Student: The target is a CRM domain-containing protein from Verrucomicrobiota: MSDGLNAKLPGPLLRRLKSMGQLLPPTLMIGKQGLSPEFMRSLDAELEGRELVKIKFTAFKAEKKELVKKLALDSSSHLVMRVGNVAVLYRQNSDAAKRRISG

The starting antibody Fv, numbered sequentially along each chain, is: VH: EVQLVESGGGLVQPDGSLRLSCAVSGYSFDDIFLMNWIRQTPGKGLEWVASVFADGLKHYNPSVKGRITISRDGSKNTFYLQMNSLRAEDTAVYYCAKADLDTDSKPLDVWGQGTLVTVSS VL: DIQLTQSPSSLSASVGDRVTITCRASKSIDFFGFDYLNWYQQKPGRAPKLLIYATSKLESGVPSRFSGSGSGTDFTLTISSLQPEDFATYYCQQMYDGISTFGQGTKVEIK

A model of the two together, with the target as the first chain:
Amino acid sequence: MSDGLNAKLPGPLLRRLKSMGQLLPPTLMIGKQGLSPEFMRSLDAELEGRELVKIKFTAFKAEKKELVKKLALDSSSHLVMRVGNVAVLYRQNSDAAKRRISG
Amino acid sequence: EVQLVESGGGLVQPDGSLRLSCAVSGYSFDDIFLMNWIRQTPGKGLEWVASVFADGLKHYNPSVKGRITISRDGSKNTFYLQMNSLRAEDTAVYYCAKADLDTDSKPLDVWGQGTLVTVSS
Amino acid sequence: DIQLTQSPSSLSASVGDRVTITCRASKSIDFFGFDYLNWYQQKPGRAPKLLIYATSKLESGVPSRFSGSGSGTDFTLTISSLQPEDFATYYCQQMYDGISTFGQGTKVEIK
């Protein structure tokens, strides 16, 4: 397990997370309210439950590159990949019994 | 409309080399999350050969590792499959097929027409 | 690695018949409550065409006589009333963990 928020993910895990992320449906949308407190609470809950979350930009498409950086920082997650208007975030559950993704 | 067009197939001698191309049109090249090369032989069906993610991370079938290289060139909107040390068992129709990230979990949704590689002795 | 085994390898059927093809995975492909088993149709000289993805979702333009079902390791493609254009080879496929594998195919022939 890496130490701290900016630690790079191991290559094999990153490849697995990209592949798994492709399979997920987007479950959260970034609309006109942006990274609101309500959105951030929903994101935190999804990361806590699933560890891997796909989000879609329906607004702020021109700002998406900067917003995904802020999003990862503020949610203490890793940006696995952003392509088009979709991003995949990963946060390992601190409780080992709740982890869904090994590696 | 999204189109993938393979080219570069043909007749080649054993131990020879060939470079296949997969040209992309009707879609933003940089938005393709994962490009795959899949080959098909009579009697053996479909076999995944190699793939490359949008950020350049690559993945190979162990059966071809060391002889085949996948790559992408955004300036030409093209993906490549470099095949070296060709063998008779590499004779197949080669397809490129894409997967997107902004989908409802769709896998290989667009395929090219295929290009035939024949390795003769 | 996950292997996919289709059954039968071939079948003969008449127009109007109900056709069922099975695909068995060597281990579960369930991921976060989703089963990621896909089906393709291929006619001679043509590339495979996506029919069904995520077990039961129909690709755009695919007739409603096609349906998919299953979970875990056992999956089924059903054609409720076979039409002349449905004589083809059908493949199941999975892409778990970035590795794509296909079943060996099921050829549906006219009786």

Tutor: All structures and outcomes here come from prediction, not from measured binding.

Student: What does the first trial, VH I32P/VH K106N/VL Y36L, do?

Tutor: VH I32 has no stable contact, VH K106's backbone hydrogen-bonds to target Q22, and VL Y36 packs against target L23 and bonds to its backbone. The modelled interface improves, and all three carry forward. In a shifted pose, P32 meets target V83 and V86, N106 bonds to L23's backbone, and L36 rests on target P25. VH F33 loses its contacts, while VH D30 gains a backbone bond to target G84. Proline may suit the nonpolar valines, but no replacement is tested alone.

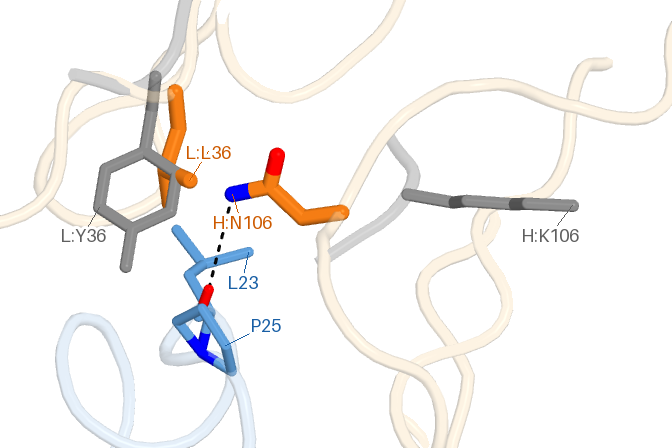
VL Y36L and VH K106N by target L23 and P25, the old binder overlaid on the new pose, with old side chains gray, new ones orange and target residues blue. These views use one predicted model apiece and draw its polar contacts as dashes; the description keeps to bonds found in a majority of the models.

Student: And VH L57A/VH S105I/VL F32V?

Tutor: VH L57 lies against target R15, K18 and S19, VH S105 grazes P25, and VL F32 packs among M20, L24, L52, R100 and I101. The predicted loss is large. No reliable pose emerges, perhaps because two well-packed side chains shrink together.

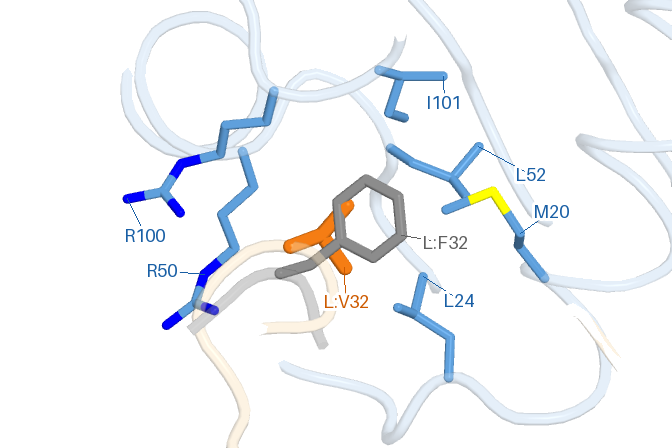
VL F32V by target M20, L24 and I101.

Student: What about VH P32A/VL F32Y/VL L36I?

Tutor: VH P32 covers the target's two valines, VL F32 the M20/L24 patch, and VL L36 touches P25. This scores far below the best design so far. Y32 adds hydrogen bonds to the target backbone at R50 and L52, but A32 keeps only V83 and I36 leaves P25. Lost packing probably outweighs the new bonds.

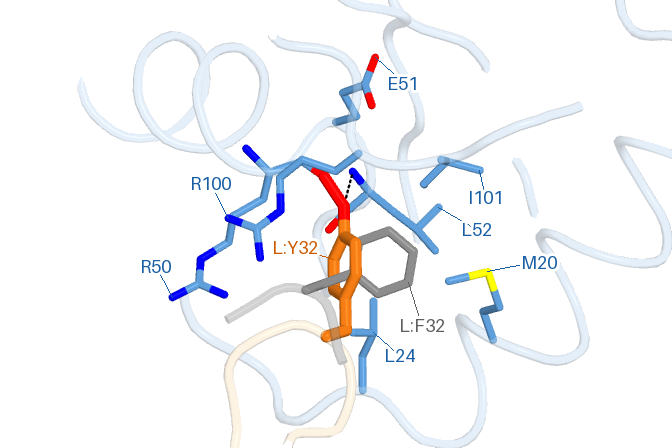
VL F32Y by target M20, R50 and L52.

Student: How does VH P32F/VH F53W/VL D97N fare?

Tutor: Besides P32 on the valines, this alters VH F53, against target S19, Q22 and L23, and VL D97, salt-bridged to R16. It is predicted to be very harmful, and the placement becomes uncertain. Larger rings may crowd the interface, and asparagine lacks the charge for that bridge.

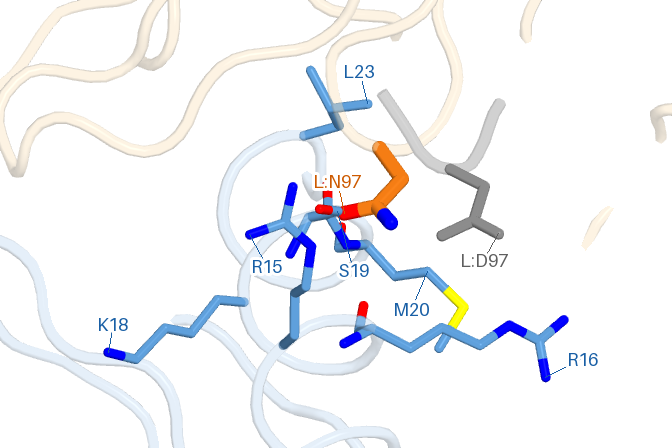
VL D97N, overlaid on the earlier pose, by target R16 and M20.

Student: Next is VL F32W/G33D/G98D.

Tutor: F32 occupies the target's M20/L24 patch, G33 skims R50 and R100, and G98 skims S19 and L23. The modelled interface deteriorates sharply. W32 keeps most of the packing, D33 pairs with target R100, and D98 bonds to S19, although VH L101 and D102 lose backbone bonds to K54 and K56. The contacts don't readily explain so large a drop.

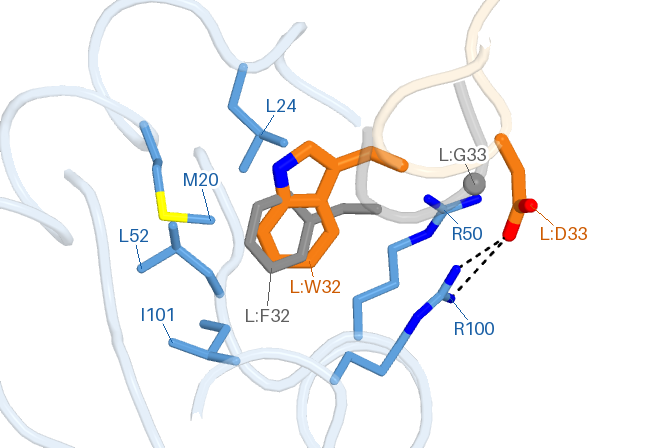
VL F32W/G33D by target M20, L24 and R100.

Student: What happens with VH L34I/D55F/L57R?

Tutor: L34 brushes target L23, D55 hydrogen-bonds to Q22, and L57 lines the helix at R15 and K18. A large predicted loss follows, without a dependable pose. Phenylalanine cannot make D55's bond, and arginine may be repelled by that positive stretch.

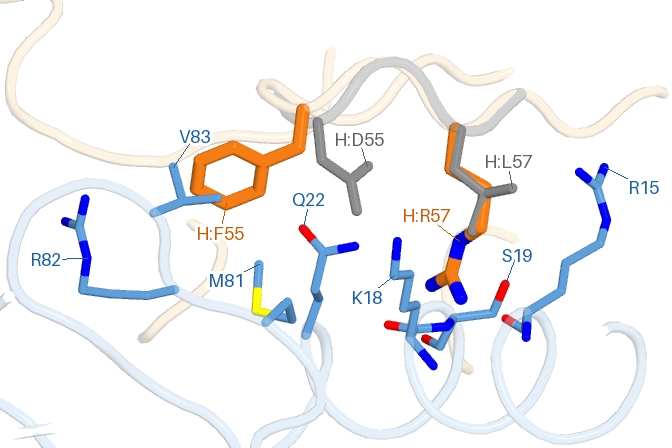
VH L57R/D55F, overlaid on the earlier pose, by target R15, K18 and Q22.

Student: And VH P32I/VH N106P/VL F31Y?

Tutor: VH P32 sits on the target's valines, VH N106 bonds to L23's backbone, and VL F31 contacts M20, L23 and L24. The variant scores far lower and has no convincing pose. Proline cannot donate a hydrogen bond, and tyrosine brings a hydroxyl to a greasy surface; either could matter.

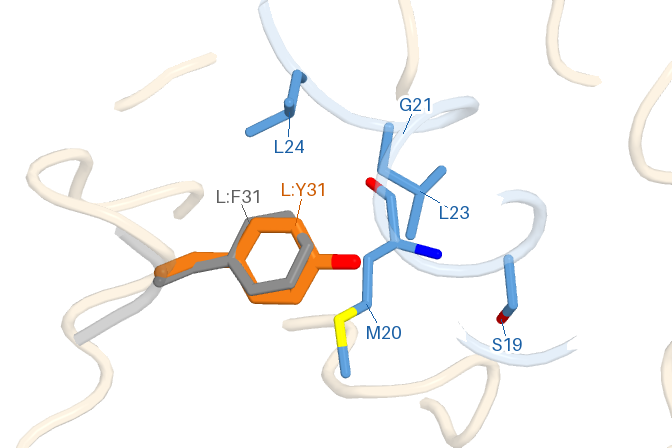
VL F31Y by target M20, L23 and L24.

Student: What does VH S105R/VL F32Y/VL F34V do?

Tutor: VH S105 hardly reaches target P25, VL F32 fills the M20/L24 patch, and VL F34 contacts L24, P25, T27 and R50. The set is predicted to be harmless but no better, so it isn't kept. R105 finds no lasting partner, V34 only grazes P25, and Y32 packs much like phenylalanine. Tyrosine can evidently fit, so the other replacements may account for its earlier poor showing.

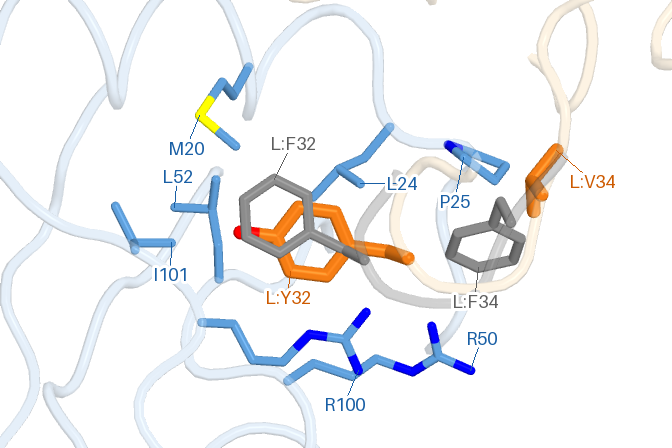
VL F32Y/F34V by target M20, L24 and P25.

Student: How about VH F29L/VH D104E/VL F34I?

Tutor: VH F29 has no persistent contact, VH D104 brushes target P25 and P26, and VL F34 spans L24, P25, T27 and R50. This is a predicted gain, and it becomes the best design so far. I34 packs against P25, while L29 and E104 make no stable contact. VH A54 now meets target V83, and backbone bonds to K54 and K56 disappear. A small rearrangement may help, but the contacts leave the cause unclear.

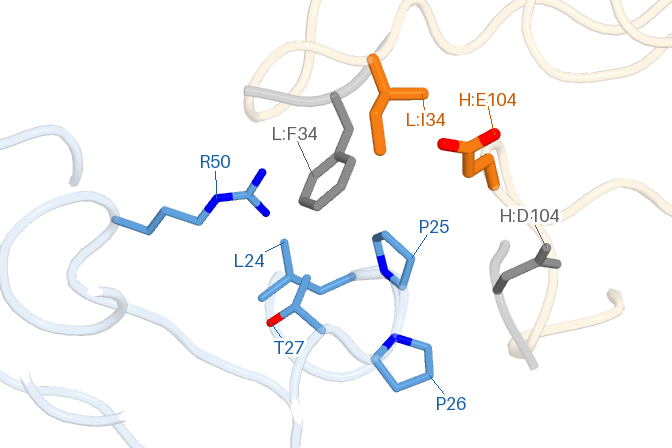
VL F34I and VH D104E by target P25, P26 and T27.

Student: What of VH L101E/VL F31R/VL D97Y?

Tutor: VH L101 lightly touches target Q22, L23, L24 and K54, VL F31 covers M20, L23 and L24, and VL D97 pairs with R16. The modelled interface deteriorates badly, leaving no trustworthy pose. Likely costs are charges beside nonpolar residues and the missing salt bridge.

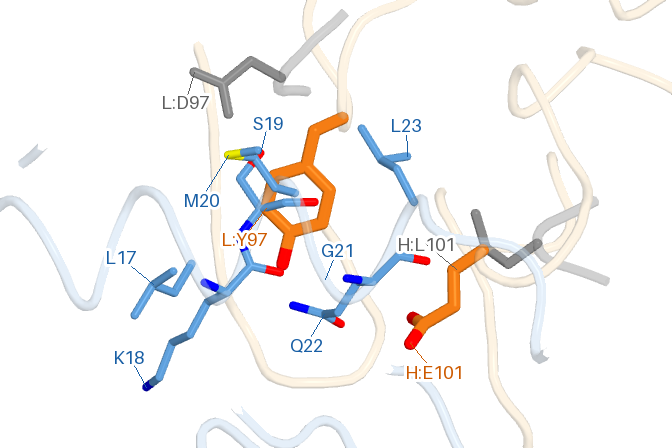
VL D97Y and VH L101E, overlaid on the earlier pose, by target S19, M20 and L23.

Student: And VH D31A/VH L101I/VL F31E?

Tutor: VH D31 and L101 only skim the target, near V83 and L23 respectively, whereas VL F31 packs against M20 and the leucines. The set is predicted to be strongly harmful, with the pose unresolved. Glutamate on that hydrophobic patch is a plausible cause.

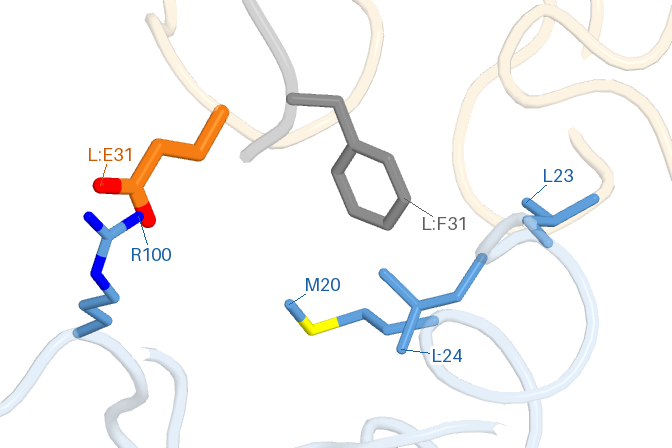
VL F31E, overlaid on the earlier pose, by target M20, L23 and L24.

Student: What about VH E104F/VL F32Y/VL I34Y?

Tutor: VH E104 has no regular partner, VL F32 contacts target M20, L24 and R50, and VL I34 rests on P25. It scores far below the best design so far, and no clear pose forms. Since Y32 was tolerated once, the other two rings are likelier suspects.

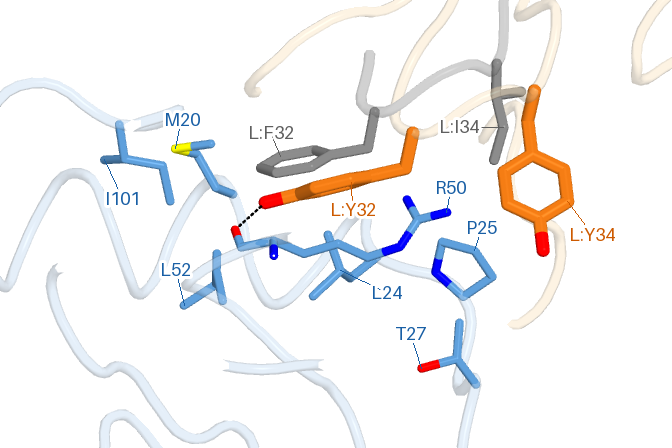
VL F32Y/I34Y by target L24, P25 and R50.

Student: How does VH D55H/VH L101F/VL G98T do?

Tutor: VH D55 bonds to target Q22, VH L101 lies loosely nearby, and VL G98's backbone bonds to S19. The prediction is a steep loss with no credible pose. All three grow, so crowding along the target helix is possible.

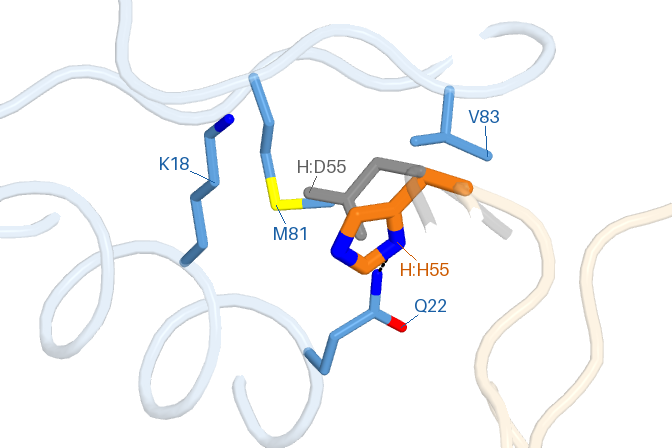
VH D55H by target K18 and Q22.

Student: And VL F32G/Y96W/G98S?

Tutor: F32 packs against target M20, L24 and R50, Y96 grazes R16, and G98 bonds to S19. The modelled interface deteriorates, though less severely. G32 and S98 retain only glancing contacts, and W96 has no stable one. Losing the ring's packing and the S19 bond probably both contribute.

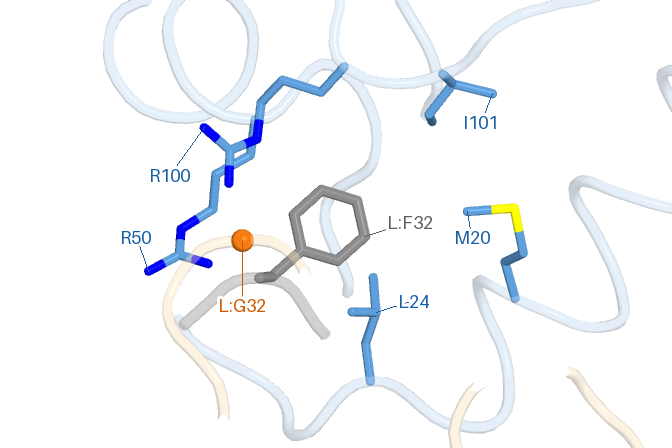
VL F32G by target M20, L24 and R50.

Student: What does VH P32W/VH L101V/VL G98F do?

Tutor: VH P32 meets target V83 and V86, VH L101 brushes L23 and its neighbours, and VL G98 bonds to S19. This scores far lower, with no settled pose. Large aromatics may not fit where proline and glycine do.

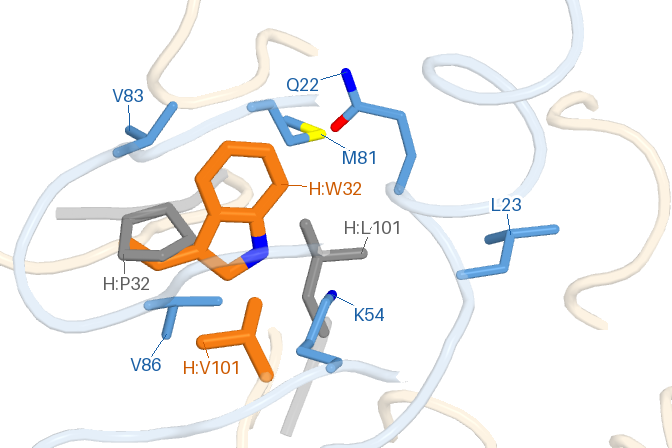
VH P32W/L101V by target L23, V83 and V86.

Student: And VH L34Y/VH L57I/VL F31L?

Tutor: VH L34 skims target L23, VH L57 lines R15, K18 and S19, and VL F31 covers the M20 patch. The predicted loss is again large, and the pose is doubtful. All three remain largely hydrophobic, so shape may matter too.

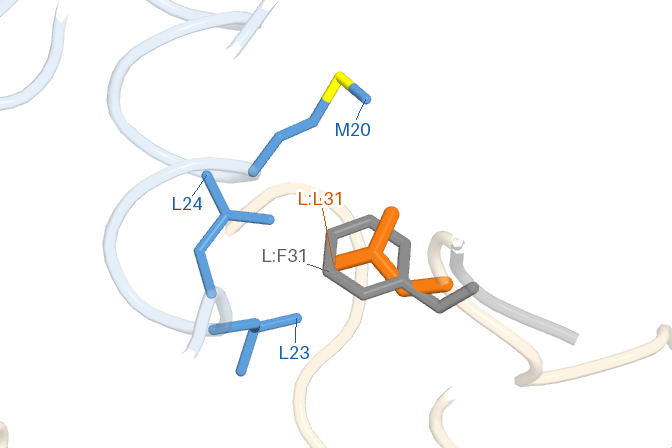
VL F31L by target M20, L23 and L24.

Student: Which design comes out best overall?

Tutor: The one with VH F29L/I32P/D104E/K106N and VL F34I/Y36L. It scores far above the start, though its predicted interface is only moderately confident.

Its sequence is: VH: EVQLVESGGGLVQPDGSLRLSCAVSGYSLDDPFLMNWIRQTPGKGLEWVASVFADGLKHYNPSVKGRITISRDGSKNTFYLQMNSLRAEDTAVYYCAKADLDTESNPLDVWGQGTLVTVSS VL: DIQLTQSPSSLSASVGDRVTITCRASKSIDFFGIDLLNWYQQKPGRAPKLLIYATSKLESGVPSRFSGSGSGTDFTLTISSLQPEDFATYYCQQMYDGISTFGQGTKVEIK

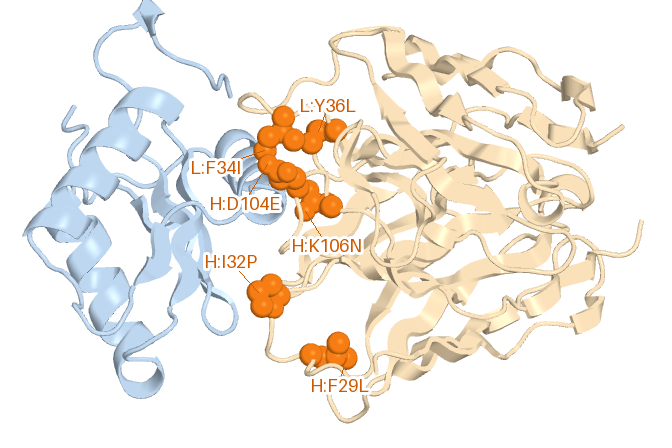
The final complex, with the target pale blue, the binder pale orange and side chains that differ from the start as orange spheres.

Student: So what does this target want from a binder?

Tutor: The predictions favor aromatic rings at VL 31 and 32 over target M20 and L24, and at VH 53 against S19, Q22 and L23. They favor compact nonpolar residues elsewhere: VH P32 on target V83 and V86, VL I34 on P25, and VH L57 along R15 and K18. Aspartates at VL 97 and VH 102 pair with target R16 and K56, while VH D55, VH N106 and VL G98 hydrogen-bond to Q22, L23 and S19.

They disfavor charge at VL 31, stripping the ring from VL 32, and enlarging VH P32 or VL G98. Extra polar contacts do not guarantee a predicted gain. Because replacements always come in groups, each preference remains an inference.